Scientist: The target is a DUF4325 domain-containing protein from Campylobacterales: MSVVRIKDFLESDFAGSRKVGEIVREDIQNKLSKRNNGVTLDFVGVNMITQSFGDEIIGIMTRVHGIAFIKHNIRLVNHNNDIKDILNYVVRYSKKHFNEDVA

The starting antibody Fv, numbered sequentially along each chain, is: VH: EVKLEESGGGLVQPGGSMKLSCAASGFSFKRPLVDWVRQSPEKGLEWVAEIIRGKKRYATNYAESVKGRFTISRDDSRSVVYLQMNNLKPEDTGIYYCTGAEMLYWGQGTTLTVSS VL: DIVLTQSPASLAVSLGQRATISCRASESLPGRPGDDLNWFQQKAGQPPKFLIYAVSKLLSGVPARFSGSGSGTDFSLIIHPVEEDDTAVYFCQQESGDTPTFGGGTKLEIK

Predicted structure:
């Protein structure tokens, strides 16, 4: 199981940029393509994320690939309750917008 | 612990050029995002440009008002970000801040005045 | 670009009272999911300071008397109770669109 350490992309405990989230998502997707082992997202040292950051790292892939793909390939560890709440919202929103009944 | 310090501002005539520097300390060598934001009485706070270190290359983006005239660059070995500003206009007048860690850290700003 | 319109442009509030600052976006913030509406404080002679992210979440070290709320196009910053140290200009800011934009600012003075 490959590990993506979110703190490695940050200068602080705050992940507040969609642009940084894009870079993280590229790393996740690269690791998934190489080993097909799934990826663990490790939030050690991270206290705060925005919804835009969360959308980049998990929401987009949920809308493109569906929730089954996320459940199979993505693990989250060391996230606090605020991060958990944001990521749960992002995933729920993205499930509803998965392309099953509209384009 | 992160510190940002802008320099290089001053008075310049319309059509002229100026290069701003942002010296950073306390940043890691990983993928920091750095933005330039300017402030004037007329337009308030205005995002200008960003640079982030990707896997292969730096990615840059610019506000429409400066695209083609401004170039952001960085030298990670010296922990400095630059803003090259060409074909300056009076509306470019303002205080220029560099900001890092997704706008948590701001420098003190450097003043650019574009005037005849 | 998403235009953020703040109101009022300035207000004066008595010590201990409630200050309410509004920010209206020209279109619903496109952060799908989420409203990435942030608030900054700027005291005279200083750079802006980040206060609130994701509409309502306080950054570390920000006092609990600051709060944010809103959704869609309408957002508010509330300071209660107001203290002398709160004299500043307050800016909303969005990062949901392609280009980050800031509101025009609201000057808060303590009577």
């Amino acid at each position: 199981m490959s590990v993506v350490r979110i703190k490695d992309f940050l200068e602080s405990d705050f992940a507040g940029s969609r642009k940084v989230g894009e870079i993280v998502r590229e790393d996740i997707q690269n690791k998934l393509s190489k080993r097909n082992n799934g990826v663990t997202l490790d939030f050690v040292g991270v206290n705060m994320i925005t919804q835009s950051f969360g959308d980049e790292i998990i929401g987009i892939m949920t809308r493109v690939h569906g929730i089954a793909f996320i459940k199979h390939n993505i693990r989250l560890v060391n996230h606090n309750n605020d991060i958990k709440d944001i990521l749960n919202y992002v995933v729920r929103y993205s499930k509803k917008h998965f392309n099953e009944d509209v384009a | 612990e992160v510190k940002l310090e802008e320099s290089g501002g001053g008075l310049v005539q319309p059509g002229g050029s100026m290069k701003l520097s942002c010296a950073a300390s306390g940043f890691s060598f990983k993928r920091p995002l750095v933005d330039w934001v300017r402030q004037s009485p007329e337009k308030g706070l205005e995002w200008v440009a960003e640079i982030i270190r990707g896997k292969k290359r730096y990615a840059t983006n610019y506000a429409e008002s400066v695209k083609g005239r401004f170039t952001i660059s960085r030298d990670d070995s010296r922990s400095v970000v630059y803003l090259q500003m060409n074909n300056l206009k009076p509306e470019d007048t303002g205080i220029y801040y560099c900001t890092g860690a997704e706008m948590l850290y701001w420098g003190q700003g450097t003043t650019l005045t574009v005037s005849s | 670009d998403i235009v953020l319109t703040q109101s009022p442009a300035s207000l004066a509030v008595s010590l201990g009272q409630r200050a309410t600052i509004s920010c209206r976006a020209s279109e619903s913030l496109p952060g799908r999911p989420g409203d990435d509406l942030n608030w900054f404080q700027q005291k005279a002679g200083q750079p802006p300071k980040f206060l609130i992210y994701a509409v309502s979440k306080l950054l570390s070290g920000v006092p609990a008397r600051f709060s944010g709320s809103g959704s869609g196009t309408d957002f508010s910053l509330i300071i209660h109770p107001v203290e002398e140290d709160d004299t500043a200009v307050y800016f909303c800011q969005q990062e949901s669109g392609d280009t980050p934009t800031f509101g025009g600012g609201t000057k808060l003075e303590i009577k």

Colleague: All structures and binding changes here are computational predictions, unconfirmed by measurement.

Scientist: Does the variant with VH P32I and VL L58P still hold onto the target as well as before?

Colleague: Yes, about as well in the prediction, so the starting design remains the parent. VH Ile32 keeps proline's contact with target Glu11 and adds a backbone hydrogen bond to it, without evident benefit. Either residue at VL 58 only grazes target Met48.

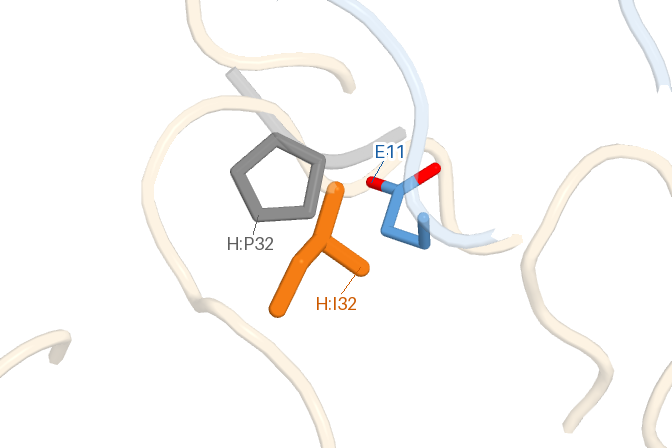
VH P32I beside target Glu11, with the old side chain gray, the new one orange and the target blue. Dashes in these pictures mark polar contacts in a single prediction; a bond that most other predictions lack is treated as absent in the text.

Scientist: Is VH G54R with VL P33N and S60I neutral for binding?

Colleague: No, it's predicted to be very detrimental. In the parent, VL Pro33 in CDR-L1 rests against target Asp55, Tyr89, Val90 and Tyr93, while the other two positions hardly engage. Polar asparagine may suit that largely hydrophobic patch poorly, but the variant has no reliable pose to check.

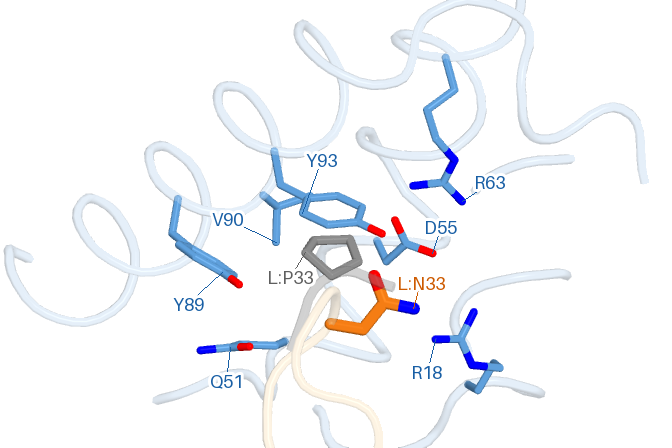
VL P33N near target Asp55, Tyr89, Val90 and Tyr93.

Scientist: Does binding rise after VH L33Y with VL P33T and S96Y?

Colleague: No, predicted binding falls sharply. VL Pro33 is replaced again, and a bulkier tyrosine takes over from VH Leu33 against target Val20. VL Ser96 has no stable contact to lose. The variant's placement is uncertain, so the cause stays open.

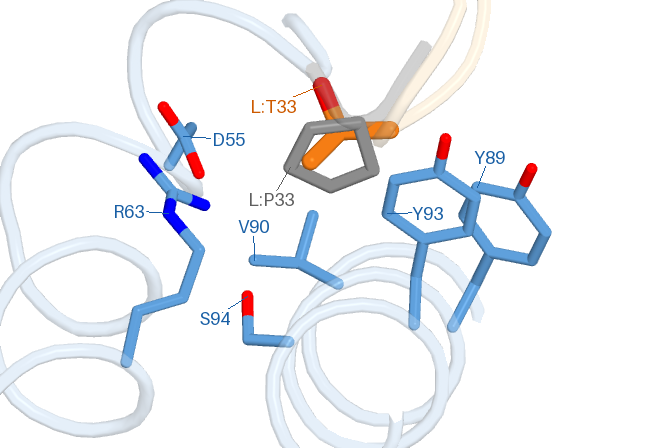
VL P33T near target Tyr89, Val90 and Tyr93.

Scientist: Before I order VH P32Y with VL D36N, do they hurt binding?

Colleague: Yes, binding is expected to suffer. VL Asp36 hydrogen-bonds to the backbone and side chain of target Ser52. Neutral asparagine may accept those bonds less strongly, though no dependable pose emerges and the VH edit could also matter.

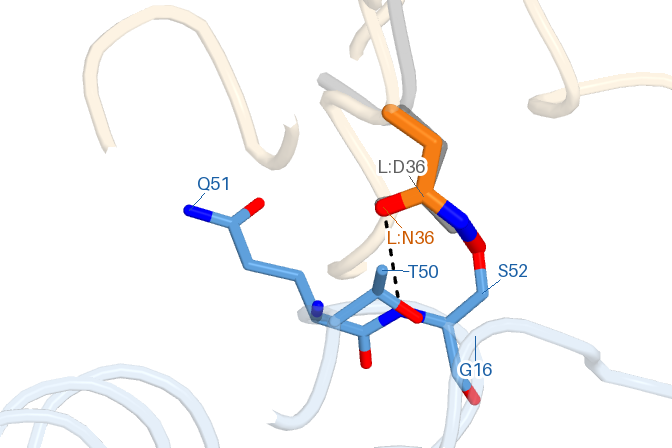
VL D36N near target Gln51 and Ser52.

Scientist: With VH P32V and VL P33I, does it hold on as well?

Colleague: No, less well in the model. VH Val32 still meets target Glu11, and VL Ile33 covers proline's patch while making a backbone hydrogen bond to target Arg18. These contacts don't explain the drop.

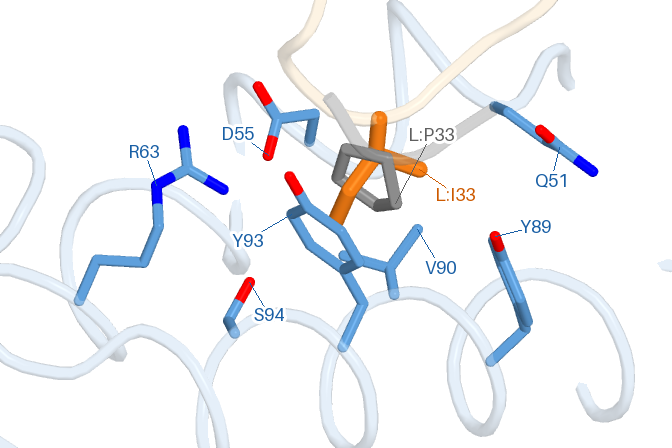
VL P33I beside target Asp55, Tyr89, Val90 and Tyr93.

Scientist: Is VH G54R alone a neutral change?

Colleague: No, it's predicted to be beneficial, and this becomes the parent. Glycine in CDR-H2 only brushes target Ile23. Arginine lies against that residue and forms salt bridges with Glu22 and Glu26 on the same target helix, so its reach and charge probably supply the gain. This also points to the VL edits as the trouble in round two.

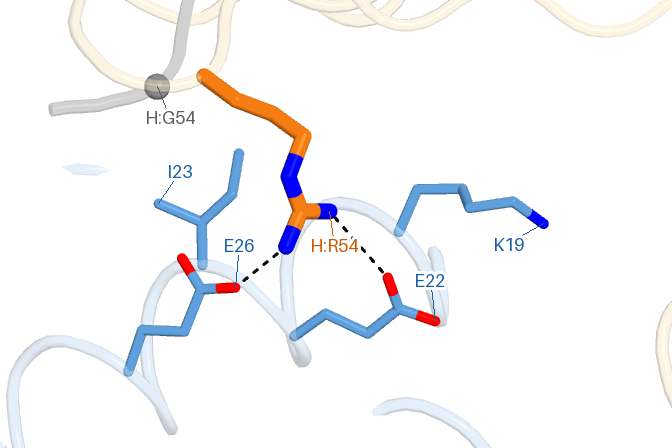
VH G54R beside target Glu22, Ile23 and Glu26.

Scientist: Tell me whether binding rises after VH F27I with VL K57P and L59D.

Colleague: No, computed binding falls steeply, with no trustworthy pose. In the parent, VL Lys57 pairs with target Asp82 and Asp85, VL Leu59 touches target Met48, and VH Phe27 skims target Glu11. Removing salt bridges and putting a charge beside methionine could both be costly.

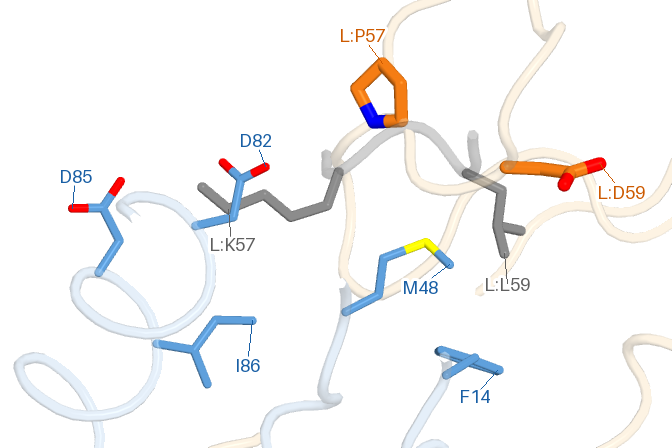
VL K57P and L59D overlaid on the parent's pose, near target Met48, Asp82 and Asp85.

Scientist: Before VH K30H and P32R go on the order sheet, do they hurt?

Colleague: Yes, predicted binding suffers. VH Arg32 turns a marginal contact with target Glu11 into a salt bridge, while VH His30 loses lysine's faint touch there. The contacts leave the decline unexplained; a new salt bridge doesn't guarantee a gain.

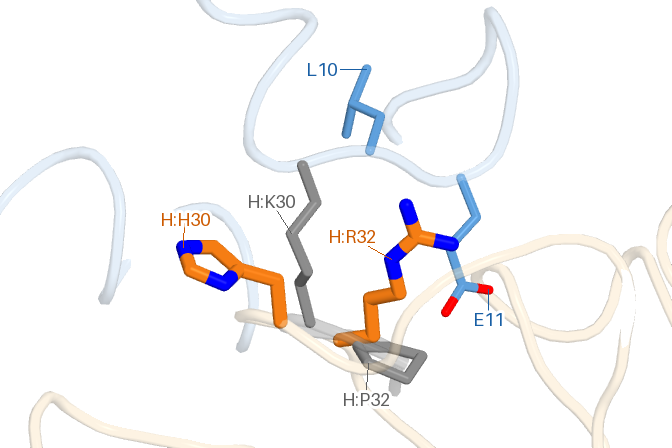
VH P32R and K30H near target Leu10 and Glu11.

Scientist: Does the variant with VH E102Y, VL P33K and VL A54Y hold on as well?

Colleague: No, it's predicted to hold far less well, and can't be placed confidently. VH Glu102 in CDR-H3 fits against target Phe14, Gly16 and Ser17, while VL Ala54 sits close to target Gln51 and Ile86. Tyrosines might crowd both sites, and lysine brings charge to VL Pro33's patch.

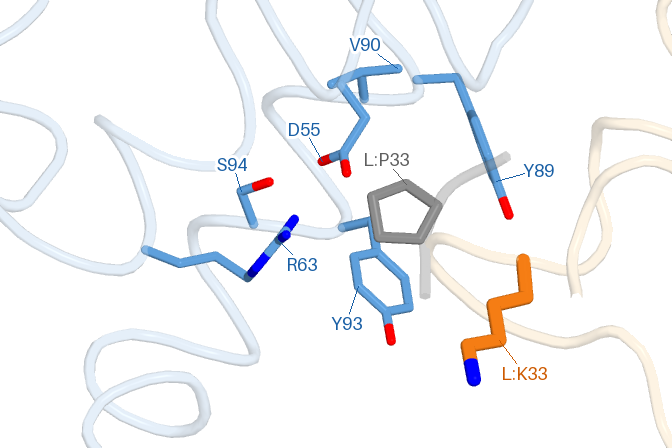
VL P33K overlaid on the parent's pose, near target Asp55, Arg63, Tyr89 and Tyr93.

Scientist: Is VH P32V neutral by itself?

Colleague: No, it's computed to be detrimental. Valine makes fuller contact with target Glu11 than proline does, so lost contact isn't the explanation. Proline may help shape CDR-H1 in this parent.

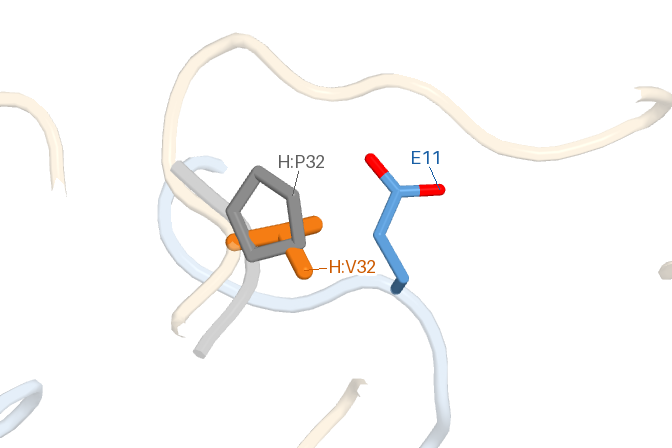
VH P32V beside target Glu11.

Scientist: Does binding rise after VH F29S, P32L and R54G?

Colleague: No, it falls a long way in the prediction. Returning to glycine removes the salt bridges to target Glu22 and Glu26, which probably explains part of it. VH Leu32 loses proline's slight contact with target Glu11, and VH 29 has no steady target partner either way.

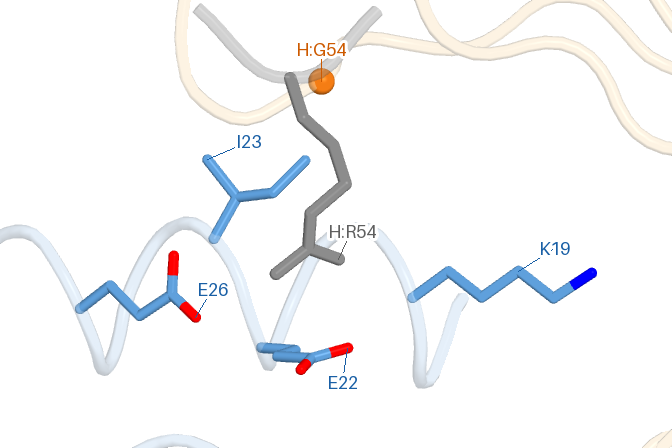
VH R54G beside target Glu22, Ile23 and Glu26.

Scientist: Before I order VH A101G with L104V, do they hurt binding?

Colleague: No, they're predicted to help, and both enter the parent. VH Val104 keeps leucine's contact with target Phe14 and adds target Ser12, while VH 101 stays at the fringe. New hydrogen bonds join VH Glu102 to target Ser17's backbone and VL Ser60 to target Asp13, though some other VL contacts go. The smaller residues may let CDR-H3 settle closer, but neither earns separate credit.

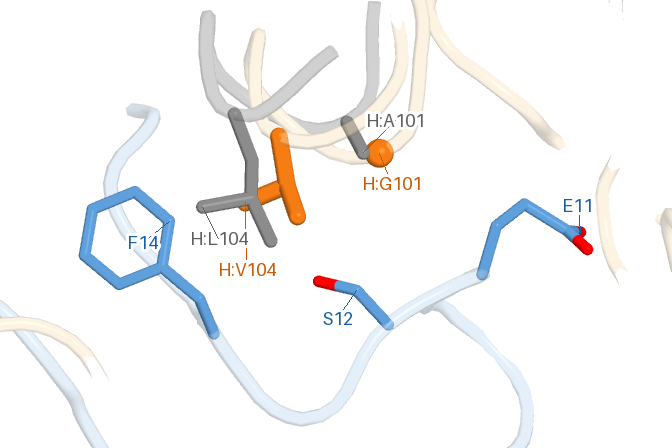
VH A101G and L104V beside target Glu11, Ser12 and Phe14.

Scientist: With VH F27Y, VL D36N and VL Y53K, does it still hold on as well?

Colleague: No, modelled binding is much weaker and the pose unresolved. The framework residue VL Tyr53 lies against target Phe14, Met48 and Thr50, where lysine probably can't replace an aromatic ring. VL Asp36's bond to target Ser52 and VH Phe27's contact with target Glu11 are also at stake.

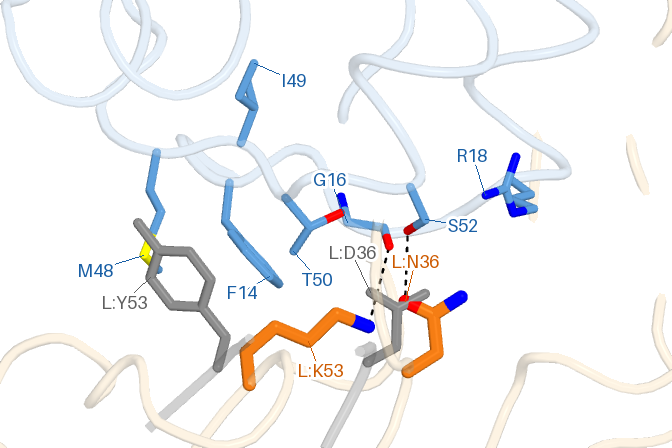
VL Y53K and D36N near target Phe14, Met48, Thr50 and Ser52.

Scientist: Are VH P32V and R53K with VL L59M neutral together?

Colleague: No, they're beneficial in the prediction, and all three carry forward. VL Met59 keeps leucine's contact with target Met48 and also reaches target Phe14. VH 53 still just brushes target Ile23, and VH Val32 touches target Glu11 more lightly than proline. Since P32V alone hurts an earlier parent, the flexible methionine is a plausible contributor, though it isn't isolated.

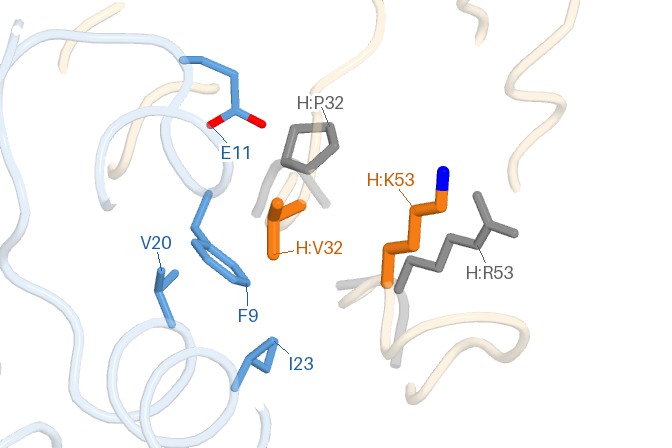
VH P32V and R53K near target Phe9, Glu11 and Ile23.

Scientist: Tell me whether binding rises after VH F29G and K55L with VL S96Q.

Colleague: No, it's predicted to fall. None of the three old residues steadily contacts the target, and only VH Gly29 gains anything, a backbone hydrogen bond to target Glu11. Losing phenylalanine might loosen CDR-H1 from within, but the contacts don't settle it.

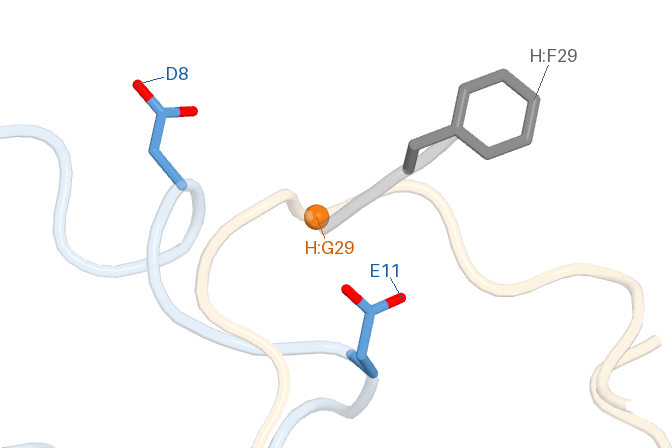
VH F29G near target Asp8 and Glu11.

Scientist: Before I order VH R31K with VL P33E and D36S, does binding suffer?

Colleague: Yes, severely, by the prediction. VL Glu33 gives up proline's contacts with target Gln51, Asp55, Tyr89 and Tyr93, perhaps repelled by the aspartate. The shorter VL Ser36 loses the hydrogen bond to target Ser52. VH 31 remains marginal at target Glu11.

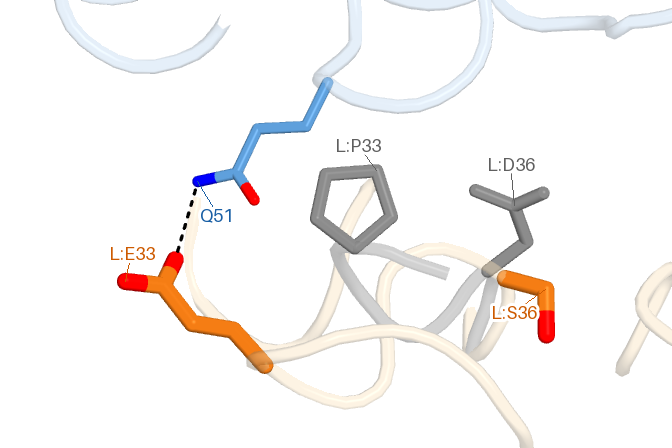
VL P33E and D36S near target Gln51, with the parent overlaid on the variant's pose.

Scientist: Does the variant with VH I52E, G101T and E102M hold on as well?

Colleague: No, it's expected to hold far less well, and its position is uncertain. Methionine lacks the carboxylate with which VH Glu102 accepts backbone hydrogen bonds from target Gly16 and Ser17. VH Ile52's packing against target Lys19 and Ile23 may suffer too, and threonine could crowd glycine's place.

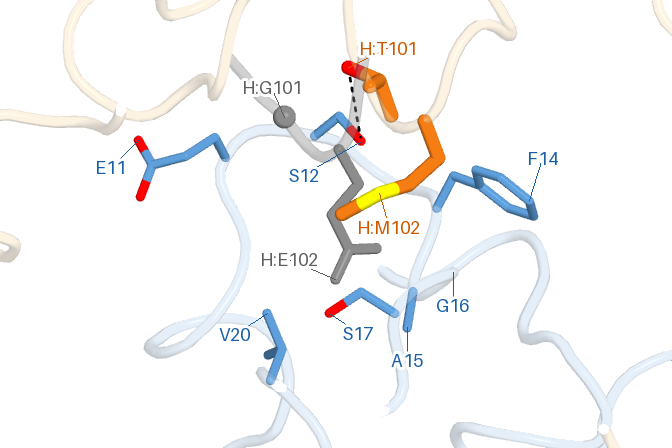
VH E102M and G101T near target Phe14, Gly16 and Ser17.

Scientist: Which design comes out best overall?

Colleague: The one carrying VH P32V, R53K, G54R, A101G and L104V with VL L59M. It has a confidently modelled interface and is predicted to bind far better than the start: VH: EVKLEESGGGLVQPGGSMKLSCAASGFSFKRVLVDWVRQSPEKGLEWVAEIIKRKKRYATNYAESVKGRFTISRDDSRSVVYLQMNNLKPEDTGIYYCTGGEMVYWGQGTTLTVSS VL: DIVLTQSPASLAVSLGQRATISCRASESLPGRPGDDLNWFQQKAGQPPKFLIYAVSKLMSGVPARFSGSGSGTDFSLIIHPVEEDDTAVYFCQQESGDTPTFGGGTKLEIK

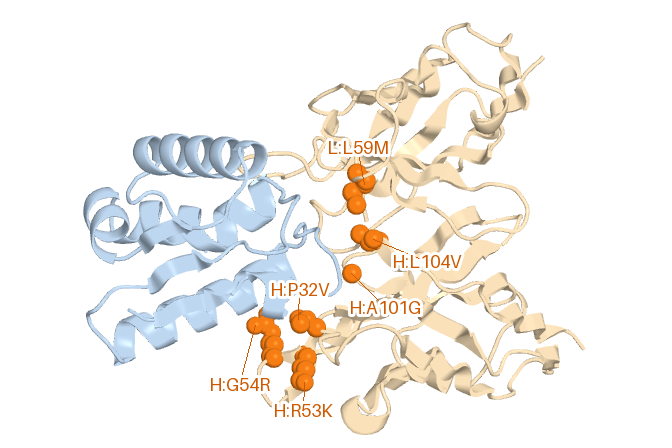
The final complex, with the target pale blue, the binder pale orange and side chains that differ from the start as orange spheres.

Scientist: So what does this target want from a binder?

Colleague: The predictions favor arginine at VH 54 facing target Glu22 and Glu26, the only gain traced to a single edit. Nearby, acidic VH Glu50 pairs with target Lys19, and hydrophobic VH Ile52 covers target Ile23. Along the target loop from Ser12 to Ser17, they favor compact residues at VH 101 and 104 around a hydrogen-bonding VH Glu102. Target Phe14 and Met48 suit aromatic or hydrophobic partners, here VL Phe50, Tyr53 and Met59.

They also favor keeping VL Pro33 against the target's tyrosines and VL Asp36 at target Ser52. Every variant replacing either fares worse, although always alongside other edits. Avoid putting charges into the hydrophobic contacts, and don't count on extra contact between VH 32 and target Glu11 to improve predicted binding.